# Fitting a minibinder to a greasy patch ringed with charge

An exposed tryptophan, a proline and a valine offer a binder something to pack against, but here they lie among glutamates and arginines. The chemical problem was to cover the nonpolar surface while leaving the nearby charges with either water or a partner. The target was the type I-E CRISPR-associated protein Cse2/CasB from Alphaproteobacteria.

Target sequence: MPSSQQADNPGVIALRAAGEIGRLGTGELAELRRARVLAEIPAYWRVTVRAGVPETEDWQAILRIFSILTPRGAPEERKPLHDKARPWGAVLCDGGDLGWRAEGETPKPRLLSEARLAQLLAARGAMRRTLMIRAARMLAATRNPGDGVNVAQIAWSLIAPDRPEIIARDYYHRLDRPTRTVNEETPANG

Starting 66-residue minibinder: GMTPAEQAQEAYAHIKEAILNQTKLTPEGERVVQEFLRKYSGSTDPRTASDVRKVKAMLAVVREQN

Co-folded model of the target and the binder:
């Protein structure tokens, strides 16, 4: 437990917690994914003690999201979940697929419709936790493995929900800009 | 006074704080935790039963670290 220290920044805690969950064995990760109450699972306490995770409803939802999104399989073969280059808003658009709108390919459906995005960003408290977890389950179900997500932004979205414009900005930026092929250099965005 | 369920809640909070503030579970700490488990493991109150399972989960992790 962080004893005499100042409380750490939610982004720092999120990075540590995602790392700790990523190092869990396959059985431990499966237990977290299916638990009704995370705190009844020993691995939850291992994660929270090692990462300094506060015991709040928001952080329980964050850890559930990380458990849902962490790739299955042996921990030594998992790609890290955290990717600072993949904003949460962008992932809510492209479903974690960098080639979602690659030039010359049929685009896939968006992960969240604009209406569902608006609903998520307006939600607070328990409803916001529910909608964030639902989005995570949708992301995991699309089976686009290997692309990470900015886990700090996921945590901040629950801890400090009053700044939704960054998520919306990143969503629409992704919506408006397909991934270019390797044979083209990206111009100044237009 | 507190109800039996509220007494269990207060006991859980105290045990949780004691376990989580230790880098290593002492024999005295283990005895205190085991007394909590003995006192409350038979409870039919759903919250108390859940807290018992939480204490068991915390204890398992602390023992692994020691």
């Amino acid at each position: 437990m962080p004893s005499s220290q100042q409380a750490d920044n939610p982004g720092v805690i999120a990075l540590r917690a995602a790392g700790e969950i990523g190092r869990l064995g396959t059985g431990e990760l499966a237990e977290l994914r299916r638990a009704r109450v995370l705190a009844e699972i020993p691995a939850y306490w291992r994660v929270t003690v090692r990462a300094g995770v506060p015991e709040t409803e928001d952080w329980q939802a964050i850890l559930r999201i990380f458990s849902i999104l962490t790739p299955r399989g042996a921990p030594e073969e998992r790609k890290p979940l955290h990717d600072k280059a993949r904003p949460w808003g962008a992932v809510l658009c492209d479903g974690g697929d960098l080639g979602w709108r690659a030039e010359g390919e049929t685009p896939k459906p968006r992960l969240l419709s604009e209406a569902r995005l608006a609903q998520l960003l307006a939600a607070r408290g328990a409803m916001r936790r529910t909608l964030m977890i639902r989005a995570a389950r949708m992301l995991a179900a699309t089976r686009n493995p290997g692309d990470g997500v900015n886990v700090a932004q996921i945590a901040w979205s629950l801890i400090a929900p009053d700044r939704p414009e960054i998520i919306a900005r990143d969503y629409y930026h992704r919506l408006d800009r397909p991934t270019r092929t390797v044979n083209e250099e990206t111009p100044a965005n237009g | 006074g507190m109800t039996p369920a509220e007494q269990a809640q207060e006991a859980y909070a105290h045990i949780k704080e004691a376990i989580l503030n230790q880098t290593k579970l002492t024999p005295e700490g283990e005895r205190v935790v085991q007394e909590f488990l003995r006192k409350y493991s038979g409870s039919t109150d759903p919250r108390t039963a859940s807290d018992v399972r939480k204490v068991k989960a915390m204890l398992a992790v602390v023992r692994e670290q020691n």

All structures and binding outcomes here were computed, not measured.

At the start, the binder's helix 3 lay along target residues Ala39 to Arg46, while helix 1 reached target Trp45 and Glu55. Each step applied script-chosen edits to the working design, the best one so far. Residues belong to the binder unless marked as the target's.

## The periphery

Step 1 made Glu10Arg + Gln22Arg + Phe36Tyr, in helix 1, a loop and helix 2 respectively. None of the old residues touched the target steadily. With these edits applied, binding was predicted to strengthen, and they were kept. The new residues made no steady contacts either, so the interface did not explain the gain.

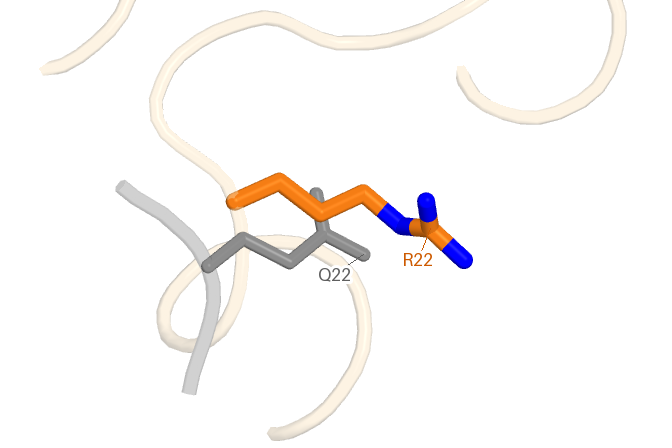
Gln22Arg, with the old side chain gray and the new one orange; target residues, blue in close-ups, are too distant to appear here. In every panel, a dashed line is a polar contact in that particular model; the description keeps to bonds found in a majority of the models.

## Where the helices meet the nonpolar patch

Step 2 was Lys39Arg + Ala49Ser + Val61Ala. Only Val61, in helix 3, had been in steady contact, against target Pro42 and Arg46. What happened to predicted binding was that it went up, making this the working design.

Ala61 still touched target Pro42 and gained a backbone hydrogen bond to target Arg46. The binder shifted, giving up some contact with target Glu40 but bringing Ile19 onto target Arg46, Val49 and Arg50. The smaller alanine may have let helix 1 settle closer, though that edit was not tested alone.

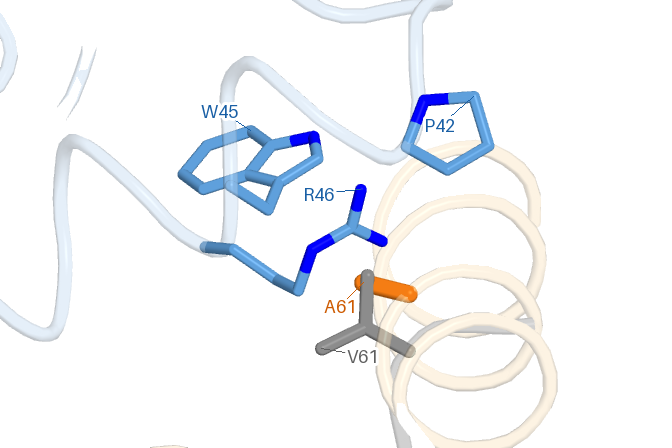
Val61Ala beside target Pro42, Trp45 and Arg46.

Step 3, Ile19Leu + Arg22Tyr, replaced that isoleucine and an arginine that lay against target Arg50 despite their like charges. The pair was worth a look because it impaired modelled binding, and it was dropped. Neither new residue held a contact, and the binder shifted away from target Val49. Leucine is about as greasy as isoleucine, so shape may have mattered, as may the loss of arginine.

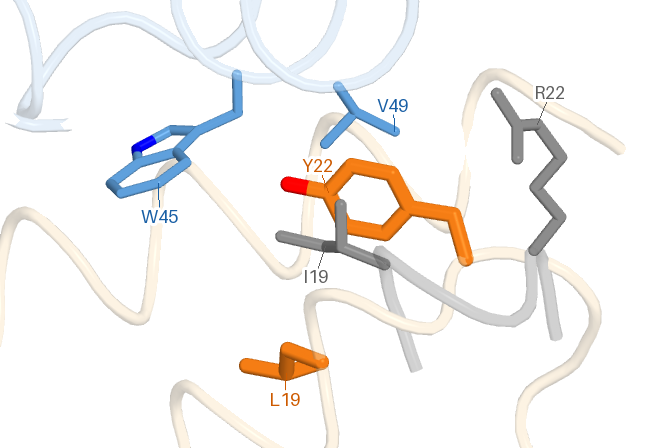
Ile19Leu + Arg22Tyr near target Trp45 and Val49, with the old binder laid onto the new pose.

Step 4 tried Arg22Glu + Thr23Gly + Ala61Val. Arg22 had touched target Arg50, its loop neighbor Thr23 nothing steadily, and Ala61 target Pro42 and Arg46. What this did to computed binding was weaken it, so the working design stood. Glu22 formed no salt bridge, and Ile19 lost its packing. Several starting contacts returned along with the valine, suggesting that size at position 61 influenced the pose.

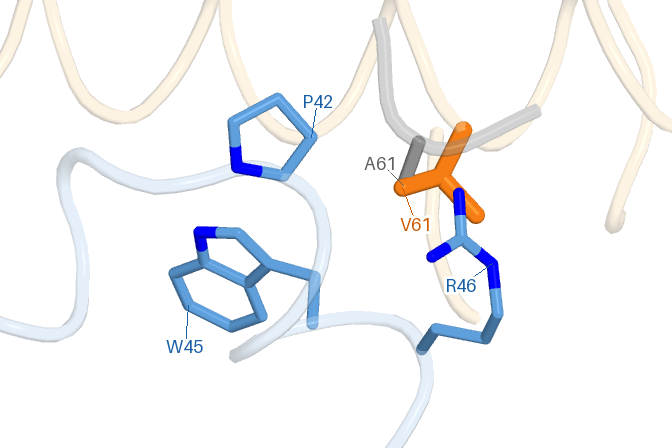
Ala61Val beside target Pro42, Trp45 and Arg46.

Step 5 made Tyr12Met + Leu20Tyr in helix 1. Tyr12 had no steady partner, and Leu20 rested on target Val49. When these edits were applied, binding was expected to strengthen, and both were carried forward.

Tyr20 kept target Val49 and also reached target Pro2, while Met12 stayed out of contact. Ile19 traded target Arg50 for target Trp45, and Arg53 gained a salt bridge with target Glu40. Tyrosine's longer reach was a plausible, though unisolated, cause.

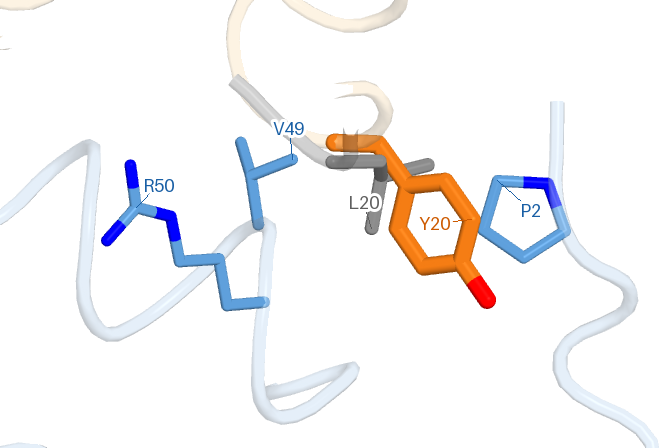
Leu20Tyr with target Pro2, Val49 and Arg50.

## The packed center and its charged neighbors

Step 6 was Glu17Phe + Ala57Phe + Glu64Val. Glu17 had grazed target Met1; in helix 3, Ala57 sat on target Glu40 and Pro42, and Glu64 paired with target Arg46. What happened to predicted binding was that it fell sharply, and the edits were discarded. No reliable pose emerged. Crowding at position 57 and removal of a salt bridge were both possible reasons.

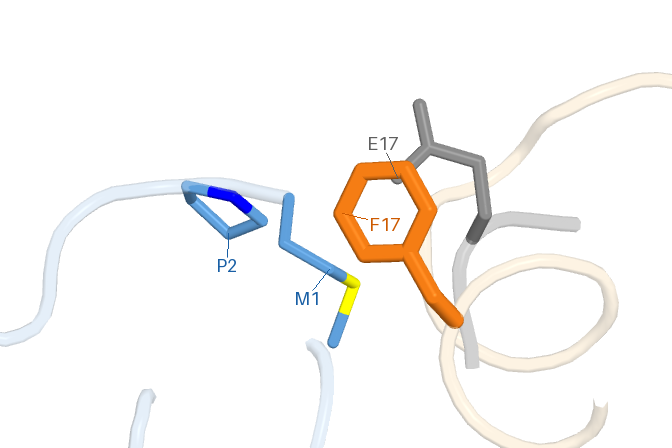
Glu17Phe near target Met1 and Pro2, with the variant laid onto the earlier pose.

Step 7 combined Ile19Thr + Arg22Phe + Lys54His. Ile19 had covered target Trp45, Arg46 and Val49, Arg22 target Arg50, and helix 3's Lys54 target Ala39 and Trp45. This set deserved a look because it severely impaired modelled binding; it was not kept. The binder could not be placed with confidence. Threonine and histidine may have supplied too little nonpolar surface around the target's tryptophan.

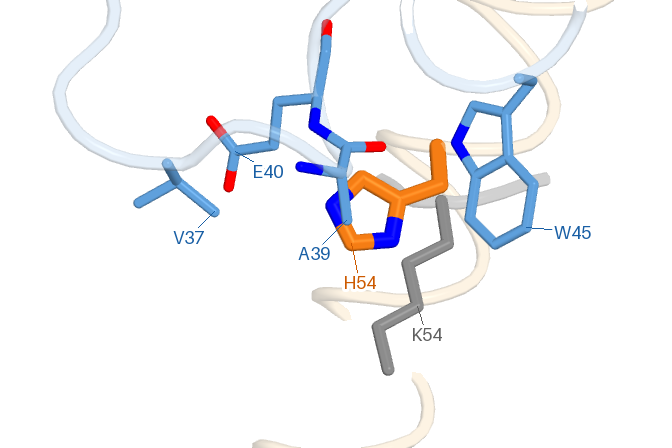
Lys54His laid onto the earlier pose, near target Val37, Ala39, Glu40 and Trp45.

Step 8, Ala61Leu + Glu64Leu, changed the alanine on target Pro42 and the glutamate paired with target Arg46. What it did to predicted binding was weaken it greatly, and it was dropped. Leu61 touched more of the target, adding Trp45 and Arg46, but Ile19 lost those same partners, and Leu64 made no steady contact. The bulk at position 61 probably competed with helix 1, compounding the lost salt bridge.

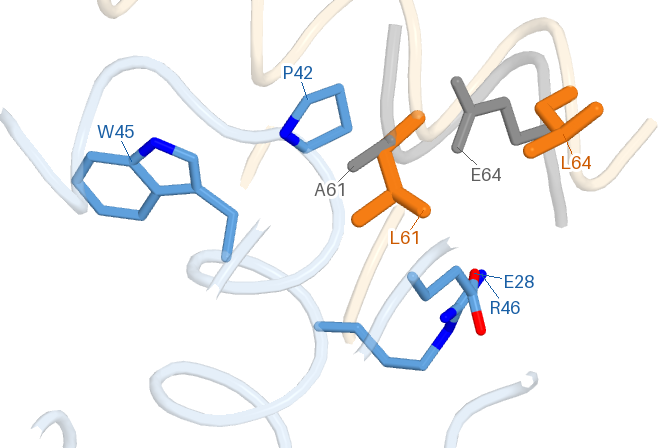
Ala61Leu + Glu64Leu with target Glu28, Pro42, Trp45 and Arg46.

Step 9 made Ile19His + Arg53Ile + Ala57Gly. Ile19 had filled the patch around target Trp45, Arg53 paired with target Glu40, and Ala57 touched target Glu40 and Pro42. With these edits applied, binding was expected to weaken drastically, so they were set aside. There was no trustworthy pose to inspect, but isoleucine cannot form a salt bridge, and glycine may have loosened the helix.

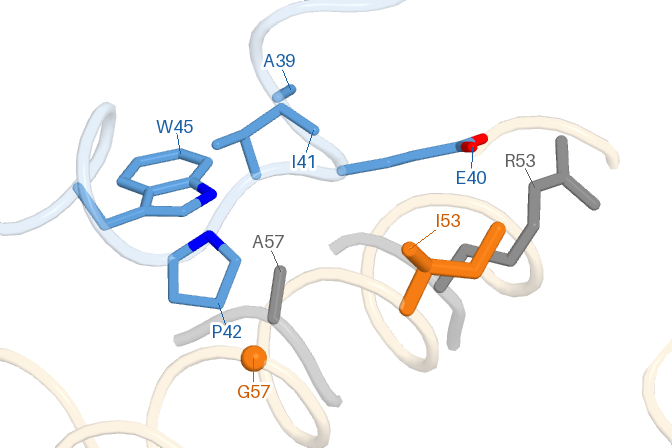
Ala57Gly + Arg53Ile laid onto the earlier pose, near target Glu40, Pro42 and Trp45.

## Along helix 3

Step 10 was Ala57Pro + Met58Ile, changing the alanine over target Glu40 and Pro42 and the methionine on target Trp45. What happened to computed binding was a steep drop, and neither edit stayed. Ile58 still reached target Trp45, but Pro57 lost target Pro42, and Arg53 let go of target Glu40. Proline lacks the backbone hydrogen that helices rely on, so it may have distorted this stretch.

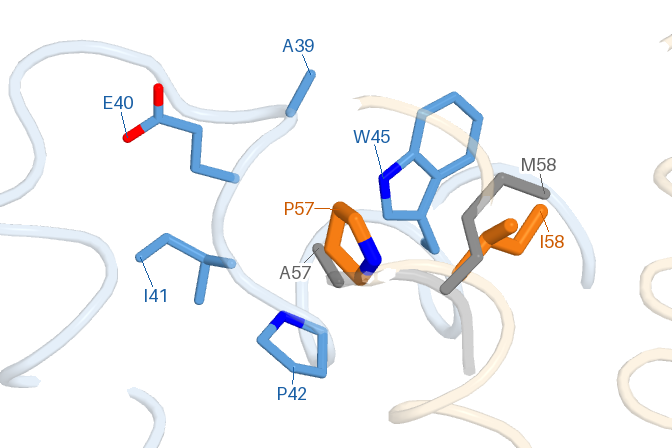
Ala57Pro + Met58Ile facing target Glu40, Pro42 and Trp45.

Step 11 tried Met58Leu + Ala60Met + Gln65Glu. Met58 had touched target Trp45 and Ala60 target Pro42, while Gln65 hydrogen-bonded to target Arg50. The combination merited a look because it impaired predicted binding, and it too was dropped.

Leu58 and Met60 kept those partners, and Glu65 formed salt bridges with target Arg46 and Arg50. However, Ile19 lost target Trp45, and Tyr20 lost target Pro2. Exposed ion pairs compete with water and may not have repaid the lost packing.

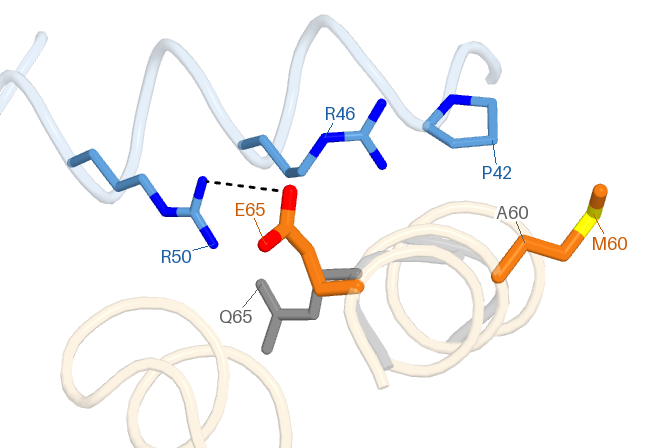
Gln65Glu + Ala60Met with target Pro42, Arg46 and Arg50.

Step 12 made Lys54Arg + Ala57Tyr + Glu64Ser. Lys54 had rested on target Ala39 and Trp45, Ala57 on target Glu40 and Pro42, and Glu64 had paired with target Arg46. What this did to modelled binding was weaken it substantially, leaving the working design unchanged.

Arg54 gained a salt bridge to target Glu55, but Ser64 offered target Arg46 only a hydrogen bond. Tyr57 missed target Pro42, and Arg53 parted from target Glu40, suggesting that the ring fitted poorly.

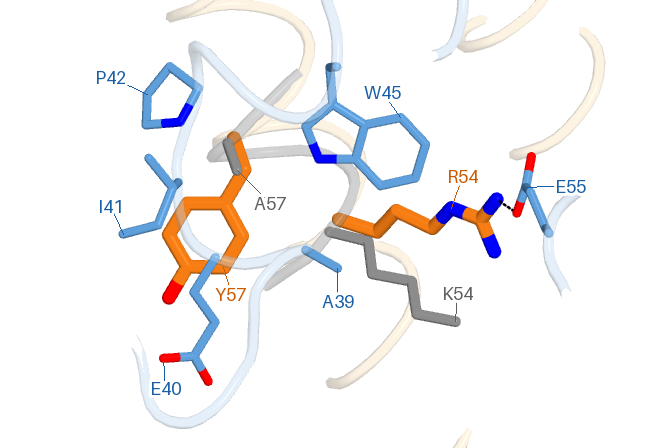
Ala57Tyr + Lys54Arg near target Glu40, Pro42, Trp45 and Glu55.

## Either side of the target's tryptophan

Step 13, Glu17His + Ile19Gln, replaced a glancing contact with target Met1 and the packing against target Trp45, Arg46 and Val49. When it was applied, binding was predicted to weaken greatly, and it was discarded. No dependable pose remained, perhaps because a polar amide suited the greasy patch poorly.

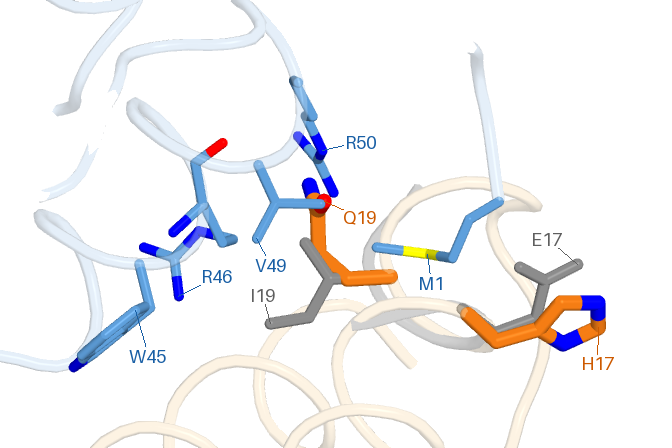
Ile19Gln + Glu17His laid onto the earlier pose, near target Met1, Trp45, Arg46 and Val49.

Step 14 was Lys54Ile + Ala57Asn + Ala60Arg, at positions that together covered target Ala39, Glu40, Pro42 and Trp45. What happened to predicted binding was that it went far down, so these edits were dropped. Arg60 retained target Pro42, but Asn57 lost it, and Ile54 kept only target Trp45. Larger polar groups in place of the alanines may have hindered close packing.

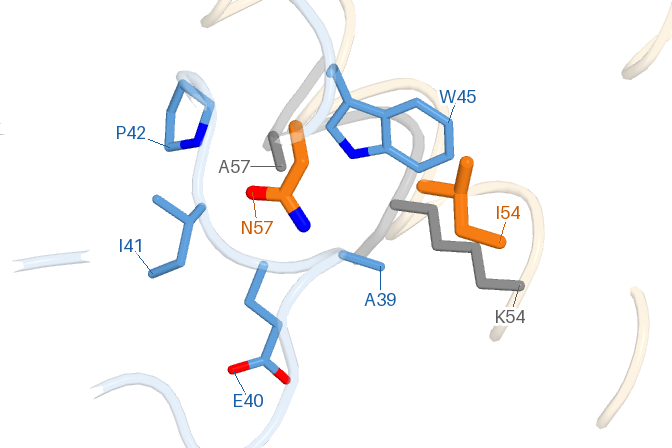
Ala57Asn + Lys54Ile beside target Ala39, Glu40, Pro42 and Trp45.

Step 15 combined Ile19Lys + Tyr20Val + Gln65Tyr. Ile19 had touched target Trp45, Arg46 and Val49, Tyr20 target Pro2 and Val49, and Gln65 target Arg50. The set was worth a look because it heavily impaired computed binding; it was not adopted.

In a shifted pose, Lys19 lay on target Thr48 and Val49 and paired with target Glu55. Tyr65 met target Val49, while Val20 had no steady partner. The new charge may have drawn helix 1 out of position.

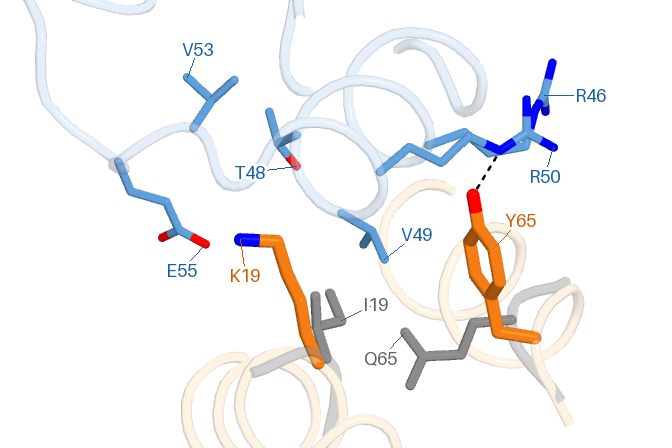
Ile19Lys + Gln65Tyr near target Thr48, Val49, Arg50 and Glu55, with the old binder laid onto the new pose.

## The whole interface

The best design came from step 5 and carried the edits of steps 1, 2 and 5. It was predicted to bind far better than the start, with a confidently modelled interface.

Final sequence: GMTPAEQAQRAMAHIKEAIYNRTKLTPEGERVVQEYLRRYSGSTDPRTSSDVRKVKAMLAAVREQN

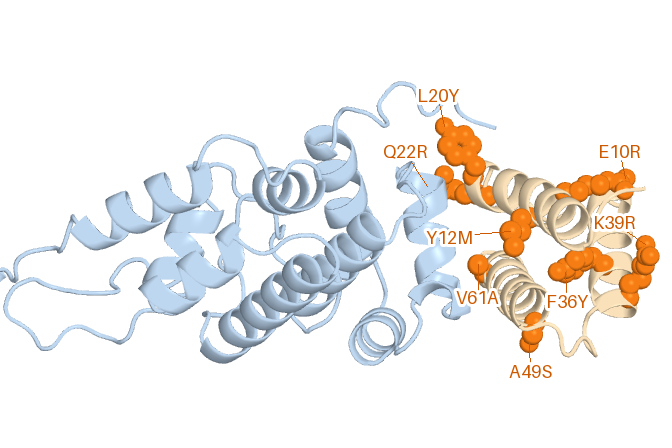
The final complex, with the target pale blue, the binder pale orange and side chains that differ from the start as orange spheres.

Because edits always came in groups, preferences at single positions remain inferences. On helix 1, the predictions favored branched, nonpolar Ile19 against target Trp45, Arg46 and Val49, aromatic Tyr20 across target Pro2 and Val49, and Lys16 paired with target Glu55. In the adjoining loop, Arg22 lay along target Arg50.

On helix 3, they favored small alanines at 57, 60 and 61 around target Pro42, with the long, flexible Lys54 and Met58 against target Trp45. At the edges, they favored complementary partners: Arg53 for target Glu40, Glu64 for target Arg46 and Gln65 for target Arg50.

The predictions argued against replacing Ile19, even with leucine, enlarging the alanines, putting proline or glycine at 57, or removing the charge at 64. New salt bridges did not rescue designs that gave up the central packing.